Side chains at the interface of a nanobody and ribosomal protein uS8

The target is small ribosomal subunit protein uS8 from the unclassified Parcubacteria group: MSDPIAQALTAVLNSQAVRKPTAKVVYSKINYAVCKILEQYGFVDGVERAGKKDKKYLEVTLKYGADRLGVIHTVRRVSKPGKRVYAGYRELHWPQGVLIVVSTPDGIMAAHEAKKKKLGGELICSVS

The starting binder is a nanobody of 122 residues: QVQLQESGGGLVQAGGSLRLSCAVSGSGFVINLMGWYRQAPGKQREFVASIASDGKLYYRDSVKGRFTISRDNAKNTVYLQMNSLKPEDTAVYYCNALIADNPGFDTLTIYWGQGTQVTVSS

The predicted pose of the binder on its target:
């Protein structure tokens, strides 16, 4: 059973660890949505589709902080194929500096936004 | 559970050699990537070299040809052979590793060692 989201997160962290300017991520609608949320919350600097018509990829521009180190330190895959994790909006909480990505009926969004909209859903991953 | 233990630093004359080692202890993890960074006084930490689990090697341009990174998978240990050392190589050298807590990971984390001092005298 494959996990394309885990593969995407691994590609981002591997590329960051060797100081690449970008990471190549396999395209999917879910991978795109997750990466855009990373961009929105300042964990990466850009997300663009790239590659040929039949070999589309996401080109993720990596962000390096003022100390010139990568800004992503830890990723956690919460829901996995074979083990899904859900929370109601009242149960959503997150430590400071931790982004939690949630799949809701209104789309994939950060836990902060989901709670404000009173939406629960599937917990996809956390990034810090 | 996961600990990185560096060794092999010290004082060496310019033109000399040192071999750094970093062992990752514990069990039940998968090491995606191991590598070395360094930090000179008053400067920011900079990338030196990395080796991925598939054997792919990455080097900072200024050390290419002088430094060689390798790993011993049986010992979960990465080595940095540093030849033709220059005073400009003087720094604290930090080991790092990108480690998954199991195959297919629940958590994927960058771990750092405490650093080992390398001093190259002229």
């Amino acid at each position: 059973m494959s996990d394309p989201i885990a593969q995407a997160l691994t590609a981002v962290l591997n590329s960051q660890a060797v100081r690449k300017p970008t990471a190549k991520v396999v395209y999917s609608k879910i991978n795109y949505a997750v990466c855009k949320i990373l961009e929105q919350y300042g964990f990466v600097d850009g997300v663009e589709r790239a590659g040929k018509k039949d070999k589309k990829y996401l080109e993720v521009t990596l962000k390096y902080g003022a100390d010139r180190l990568g800004v992503i330190h830890t990723v956690r895959r919460v829901s996995k194929p074979g083990k899904r994790v859900y929370a109601g909006y009242r149960e959503l909480h997150w430590p400071q500096g931790v982004l939690i990505v949630v799949s809701t009926p209104d789309g994939i969004m950060a836990a902060h936004e989901a709670k404000k909209k009173k939406l629960g859903g599937e917990l996809i991953c956390s990034v810090s | 559970q996961v600990q990185l233990q560096e060794s092999g630093g010290g004082l060496v004359q310019a033109g000399g050699s040192l071999r750094l080692s970093c062992a990752v202890s514990g069990s039940g993890f998968v090491i995606n990537l191991m590598g070395w960074y360094r930090q000179a006084p008053g400067k920011q930490r900079e990338f030196v070299a990395s080796i991925a689990s598939d054997g792919k090697l990455y080097y900072r341009d200024s050390v290419k040809g002088r430094f060689t990174i390798s790993r011993d998978n049986a010992k979960n240990t990465v080595y940095l052979q540093m030849n033709s050392l220059k005073p400009e190589d003087t720094a604290v050298y930090y080991c790092n590793a990108l480690i998954a807590d199991n195959p297919g990971f629940d958590t994927l984390t960058i771990y750092w060692g405490q650093g080992t001092q390398v001093t190259v005298s002229s």

Residues are numbered sequentially along each chain, not by an antibody scheme. Every structure and effect on binding described here comes from computation, not experiment.

The site combines a target helix (Ala6 to Val18), a strand (His73 to Arg77) and nearby loops. The binder's CDR3 pairs with the strand through the backbones of Asp106, Leu108 and Ile110, while Leu98, Phe105 and Leu108 rest against the helix. Binder Leu33, Phe47 and Tyr58 gather around target Val18, and framework residues Tyr37, Gln44 and Arg45 meet the target loop from Ala66 to Leu69. This nanobody is our working design until a variant improves on it.

We begin with Leu33Met, in CDR1, versus the working design: a large advantage in predicted binding to the working design. Leucine lies against target Val18, whereas the methionine variant cannot be placed reliably on the target. A longer, more flexible chain may fit poorly here, though there are no new contacts to confirm it.

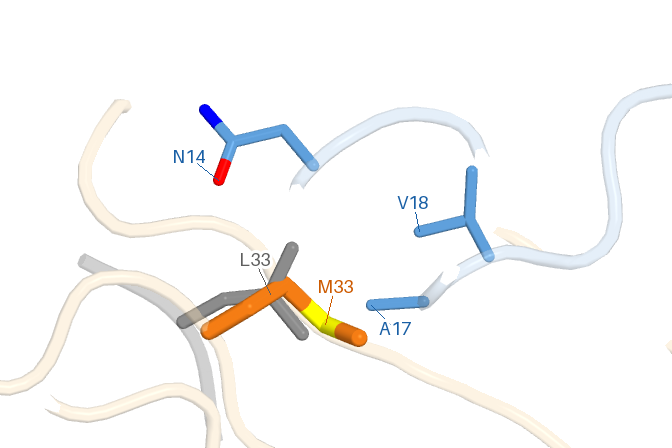
Leu33Met is shown with the old side chain in gray, the new in orange, and target Asn14, Ala17 and Val18 in blue. Throughout, dashed lines are the polar contacts of just the one model drawn; the description keeps to bonds found in a majority of the models.

Gly28Asn with Phe105Trp yields a binder predicted to grip the target more firmly. Position 28 makes no lasting contact either way. Tryptophan keeps phenylalanine's contacts with target Ala6, Val75 and Arg77, reaches Leu9 and Arg76, and hydrogen bonds to Thr10. The binder backbone at 104 and 105 also bonds to target Lys80. The larger ring and its NH donor probably explain the gain, but the edits come together, and both enter the working design.

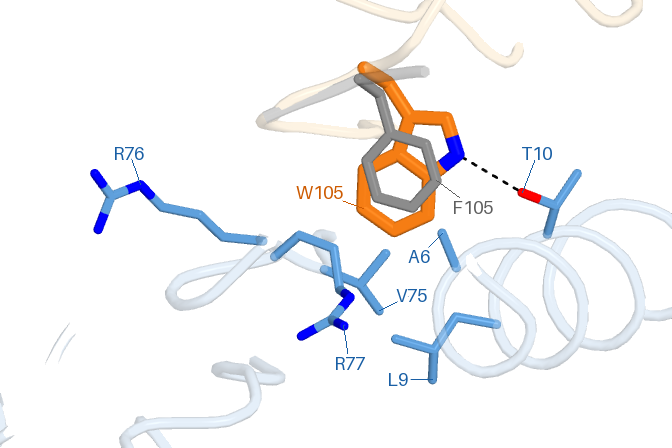
Phe105Trp is shown among target Ala6, Leu9, Thr10, Val75, Arg76 and Arg77.

Following Tyr58Asp, in CDR2, the binder is expected to bind less tightly. Tyrosine covers target Val18, which the short, charged aspartate hardly reaches. Binder Lys56 also comes near the like-charged target Lys20, and binder Tyr37 and Gly104 lose contact with target Leu69 and Lys80, respectively. Lost nonpolar cover and repulsion may both contribute, and Tyr58 stays.

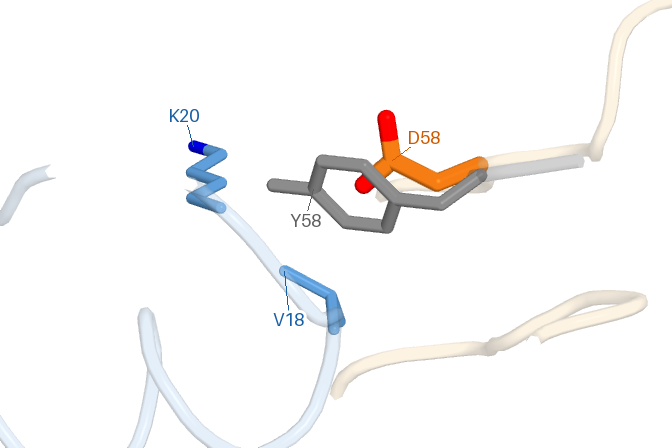
Tyr58Asp is shown beside target Val18 and Lys20.

Relative to the working design, Ala52Ser with Trp105Phe makes a far poorer predicted binder. Neither residue at CDR2 position 52 touches the target steadily. Phenylalanine here holds only target Ala6, and hydrogen bonds to target Thr10, Thr74 and Lys80 are lost. The smaller ring is the likelier cause, although a contribution from serine cannot be excluded.

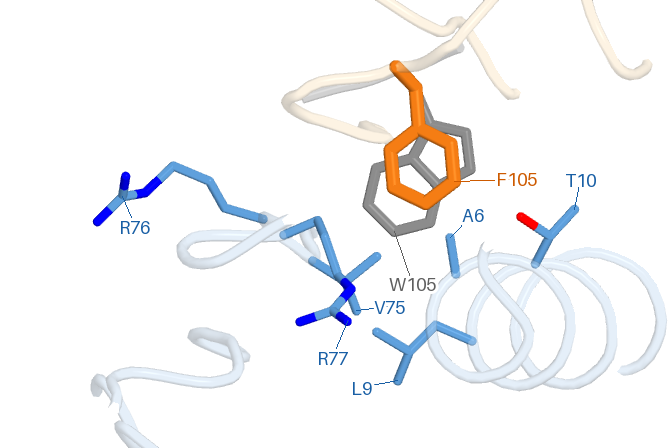
Trp105Phe is shown with target Ala6, Leu9, Thr10 and Val75 to Arg77.

Leu33Tyr with Asp106Glu versus the working design: the prediction strongly favors the working design. Binder Leu33 contacts target Val18, while Asp106 pairs with the backbone of target Arg77 and forms a salt bridge with Lys80. The variant has no dependable bound arrangement. Since glutamate preserves the charge, added bulk or length at either position is a plausible problem.

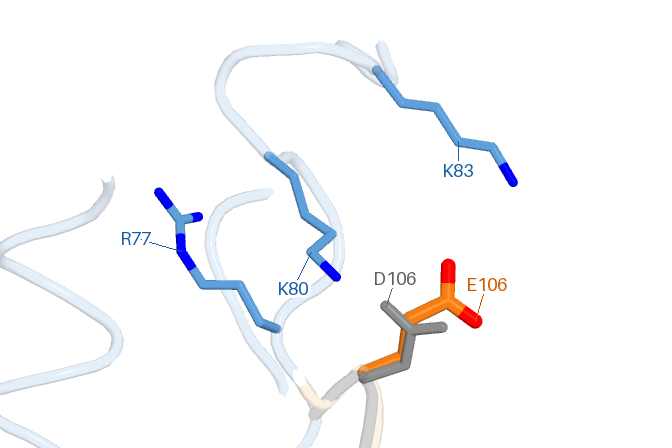
Asp106Glu is shown near target Arg77, Lys80 and Lys83.

Ser50Thr with Leu108Ser yields a binder modelled to grip far less firmly. Binder Ser50, in CDR2, only grazes target Ala17 and Val18, but Leu108 nestles among target Thr10, Leu13 and Val75, bridging helix and strand. No convincing complex emerges. A small polar serine would presumably leave that space unfilled, though threonine may also interfere.

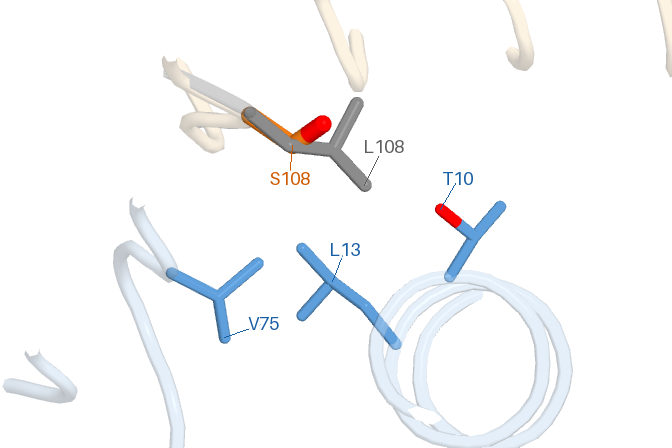
Leu108Ser is shown with target Thr10, Leu13 and Val75.

Following Leu33Gly and Tyr58Ala, the binder is predicted to bind much less tightly. Both original side chains lean on target Val18, and with both cut back, the binder's placement becomes uncertain. Stripping nonpolar surface from around that valine is a reasonable explanation, and glycine may also loosen CDR1.

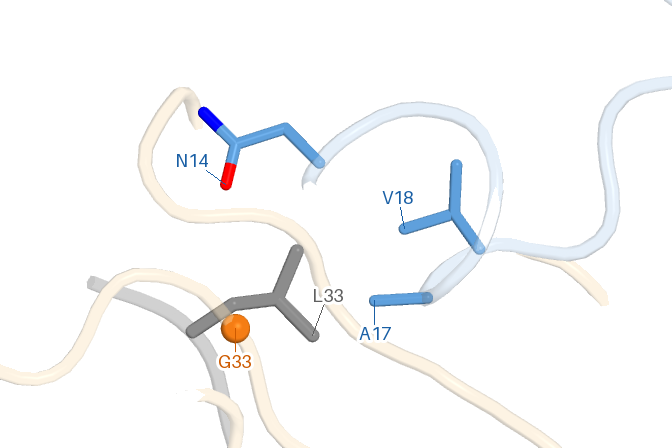
Leu33Gly is shown near target Asn14, Ala17 and Val18.

Relative to the working design, Ala52Phe makes a better predicted binder. Alanine has no steady contact, whereas the phenyl ring reaches target Asn14 and Val18. Binder Leu33 gives up its own contact with Val18, so the ring appears to take over covering this part of the helix. Phe52 joins the working design.

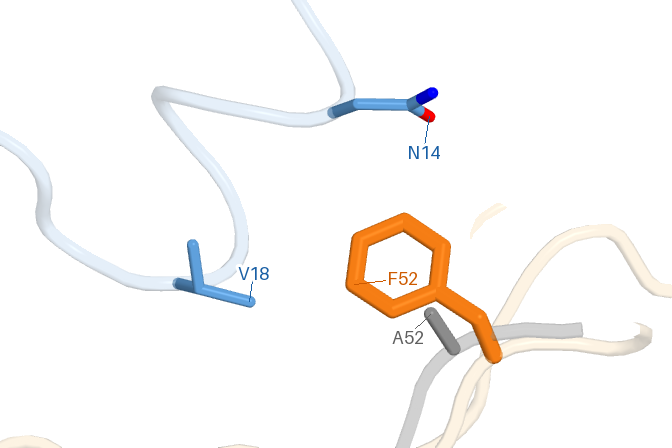
Ala52Phe is shown beside target Asn14 and Val18.

Trp105Phe with Ile110Leu versus the working design: a wide computed advantage to the working design. Leucine preserves the backbone bond to target His73. Phenylalanine retains target Ala6, Val75 and Arg77 but loses Leu9, Arg76 and the bond to Thr10, and the backbone bonds to Lys80 go too. This again suggests that tryptophan matters, without isolating it.

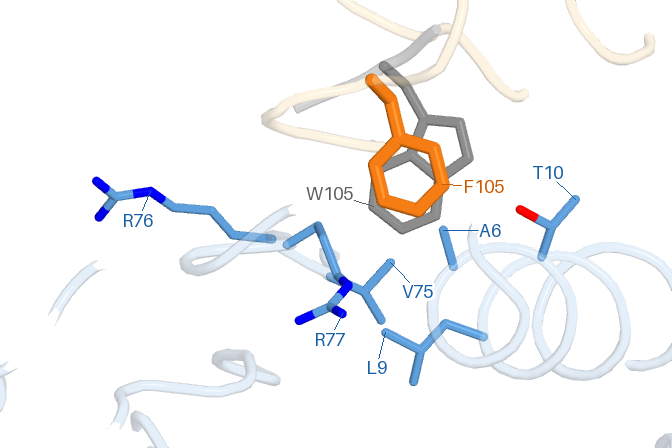
Trp105Phe is shown among target Ala6, Leu9, Thr10 and Val75 to Arg77.

Phe52Trp yields a binder expected to hold the target far less firmly. Phenylalanine fits against target Asn14 and Val18, but the tryptophan variant finds no trustworthy placement. Since phenylalanine improves on alanine, we may infer that there is room for a single ring but not for the larger indole.

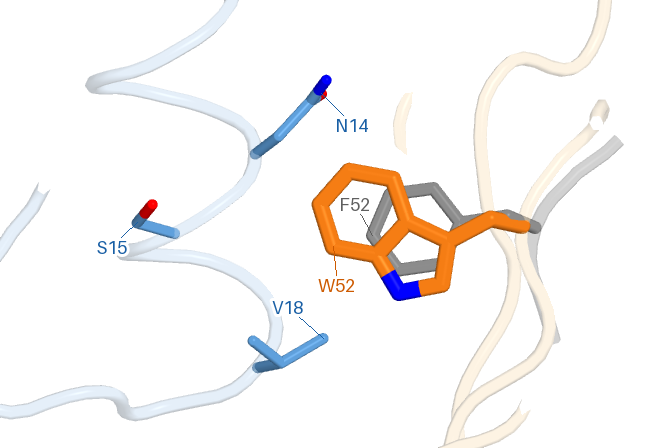
Phe52Trp is shown near target Asn14, Ser15 and Val18.

Following Trp105Val and Leu108Asn, predicted binding is much weaker. Both original side chains span the target's helix and strand, sharing Thr10 and Val75. The variant's binding geometry is unresolved, but valine is probably too short for this job and asparagine too polar.

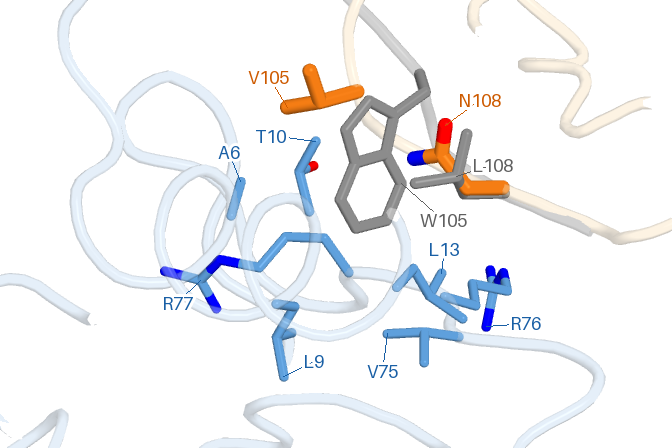
Trp105Val and Leu108Asn are shown with target Ala6, Leu9, Thr10, Leu13 and Val75 to Arg77.

Relative to the working design, Leu108Arg with Ile110Pro makes a far poorer binder in the model. No reliable complex results, so we reason from chemistry. Arginine would put a charge beside nonpolar target Leu13 and Val75, while proline lacks a backbone NH and could disrupt pairing with target His73.

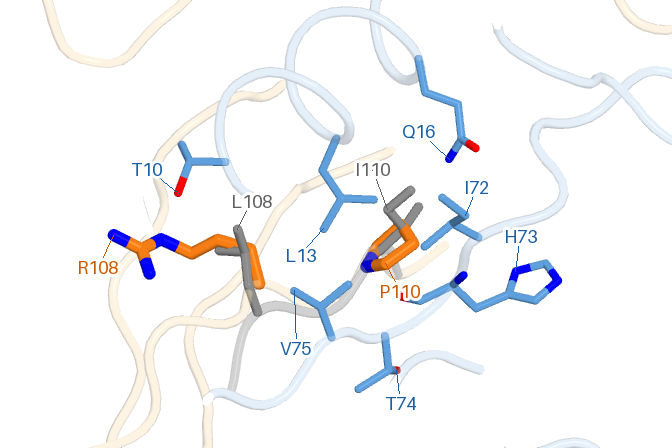
Leu108Arg and Ile110Pro are laid onto the working design's pose, near target Thr10, Leu13, Gln16 and Ile72 to Val75.

Leu98Val with Asp106Trp versus the working design: predicted binding falls heavily in the working design's favor. Valine keeps target Leu13 but loses Asn14. The new tryptophan retains the backbone pairing and lies against target Ala6, Thr10 and Arg77, at the cost of the Lys80 salt bridge. Binder Leu33 gains target Asn14, but binder Trp105 loses Ala6 and Leu9, and binder Tyr58 loses Val18. The adjacent tryptophans may be competing for the same surface.

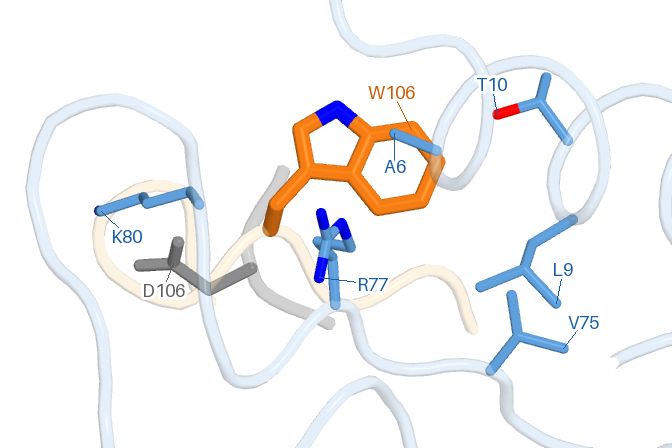
Asp106Trp is shown with target Ala6, Leu9, Thr10, Val75, Arg77 and Lys80.

Phe52Leu with Ile110Arg yields a binder computed to grip more firmly. Leucine only brushes target Asn14 and Val18, where the ring made fuller contact. Arginine keeps the backbone pairing with target His73 and adds hydrogen bonds to that residue and to the Gly70 backbone. Its long, donor-rich side chain seems to suit this polar edge, perhaps outweighing the reduced contact at 52. The effects are not separated, and both edits pass into the working design.

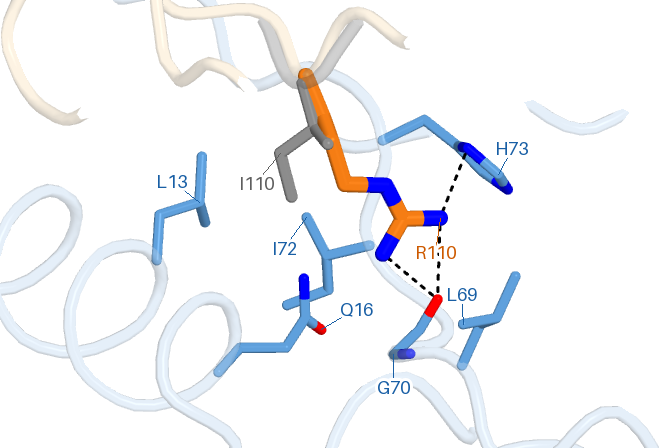
Ile110Arg is shown near target Leu13, Gln16, Leu69, Gly70, Ile72 and His73.

Following Arg110Lys, the binder is expected to bind about as tightly as the working design. Lysine bonds to the backbones of target Gly70 and Ile72, and rests against His73 while keeping the backbone pairing. Binder Thr109 loses its packing against target Thr74. Either long, positive donor apparently serves, and the working design keeps arginine.

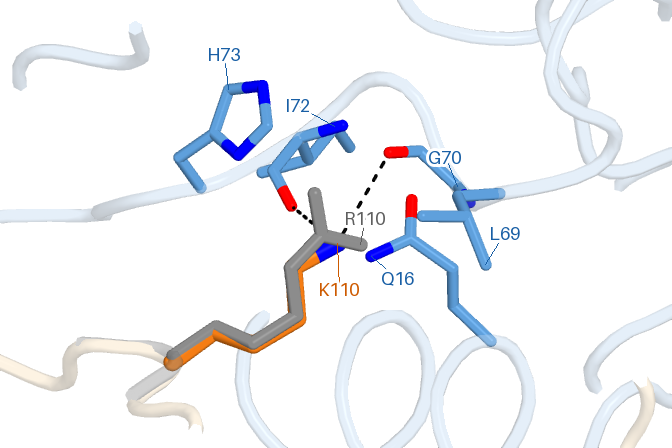
Arg110Lys is shown near target Gln16, Leu69, Gly70, Ile72 and His73.

Relative to the working design, Tyr58Met with Leu108Gln makes a much poorer predicted binder. Binder Tyr58 now contacts target Lys20 as well as Val18, and Leu108 still sits among target Thr10, Leu13 and Val75. The variant cannot be positioned with confidence. A polar residue at 108 is again suspect, but losing the aromatic ring may matter too.

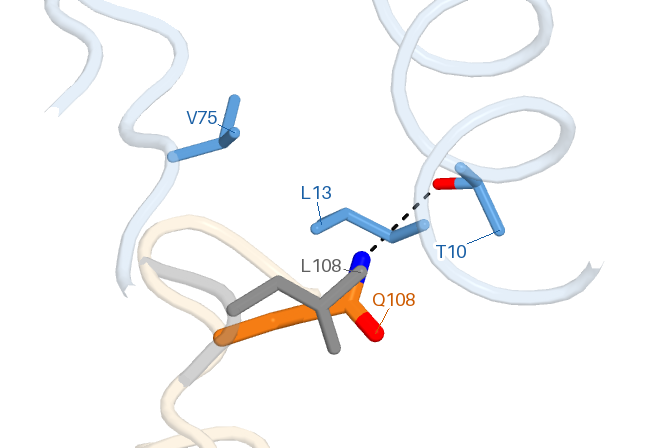
Leu108Gln is shown with target Thr10, Leu13 and Val75.

Leu52Ile with Thr107Asn versus the working design: the predicted advantage goes to the working design. Isoleucine settles against target Asn14 and asparagine against target Arg76, where their predecessors make only glancing contact. These closer contacts do not explain the loss.

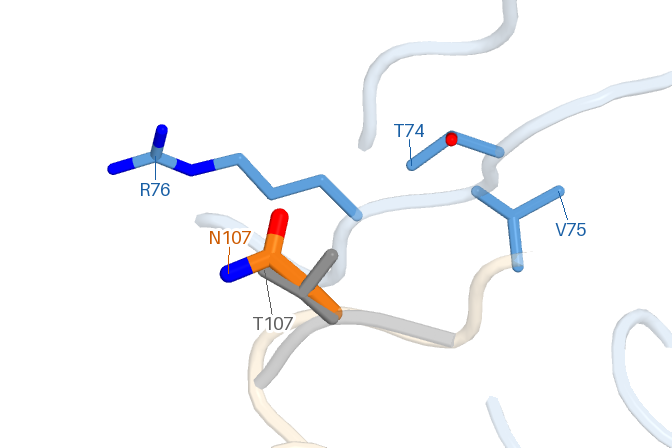
Thr107Asn is shown beside target Thr74, Val75 and Arg76.

Ser50Gly with Thr109Tyr yields a binder predicted to grip far less firmly. Glycine gives up serine's faint contact with the helix, and tyrosine still touches target Thr74 but loses threonine's hydrogen bond. Elsewhere, binder Leu33 and Thr107 gain contacts, while Arg45, Leu98 and Gly104 lose theirs with target Leu69, Asn14 and Lys80, respectively. Such scattered changes suggest a shift across the interface, and neither edit is kept.

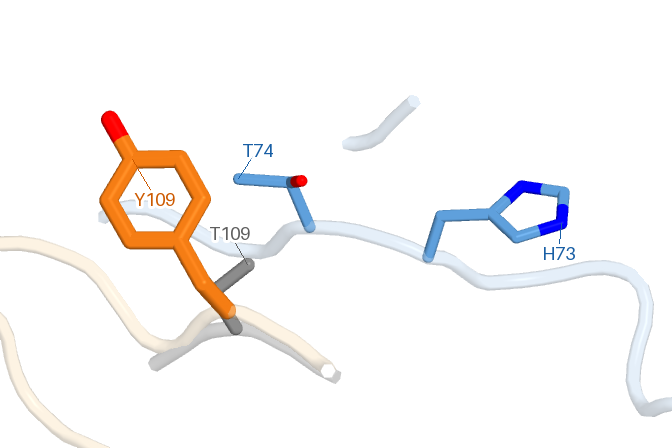
Thr109Tyr is shown beside target His73 and Thr74.

The best design overall carries Gly28Asn, Ala52Leu, Phe105Trp and Ile110Arg, and is predicted to bind far better than the starting nanobody: QVQLQESGGGLVQAGGSLRLSCAVSGSNFVINLMGWYRQAPGKQREFVASILSDGKLYYRDSVKGRFTISRDNAKNTVYLQMNSLKPEDTAVYYCNALIADNPGWDTLTRYWGQGTQVTVSS

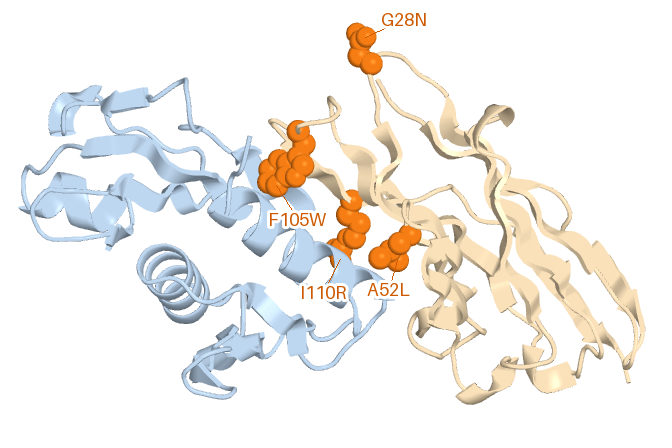
The final complex is shown with the target in pale blue, the binder in pale orange, and side chains that differ from the start as orange spheres.

For this target, the predictions favor a CDR3 that pairs with the strand through its backbone while filling the space toward the helix. They prefer tryptophan at binder position 105, for its broad surface and bond to target Thr10, and nonpolar leucine at 108. Aspartate at 106 complements target Lys80, threonine at 109 bonds to target Thr74, and arginine or lysine at 110 reaches the target backbone around Gly70. Many of these preferences are inferred from paired edits.

Along the helix, the favored binder keeps Leu98 against target Leu13 and Asn14, Leu33 by target Ala17, and aromatic Phe47 and Tyr58 around target Val18, with its framework against the Leu69 loop. Binder position 52 accepts phenylalanine, or leucine in the company of Arg110. The predictions argue against tryptophan at 52, replacing Leu33 or Tyr58, shrinking Trp105, placing polar residues at 108, adding bulk at 106 or 109, and putting proline in the paired stretch of CDR3.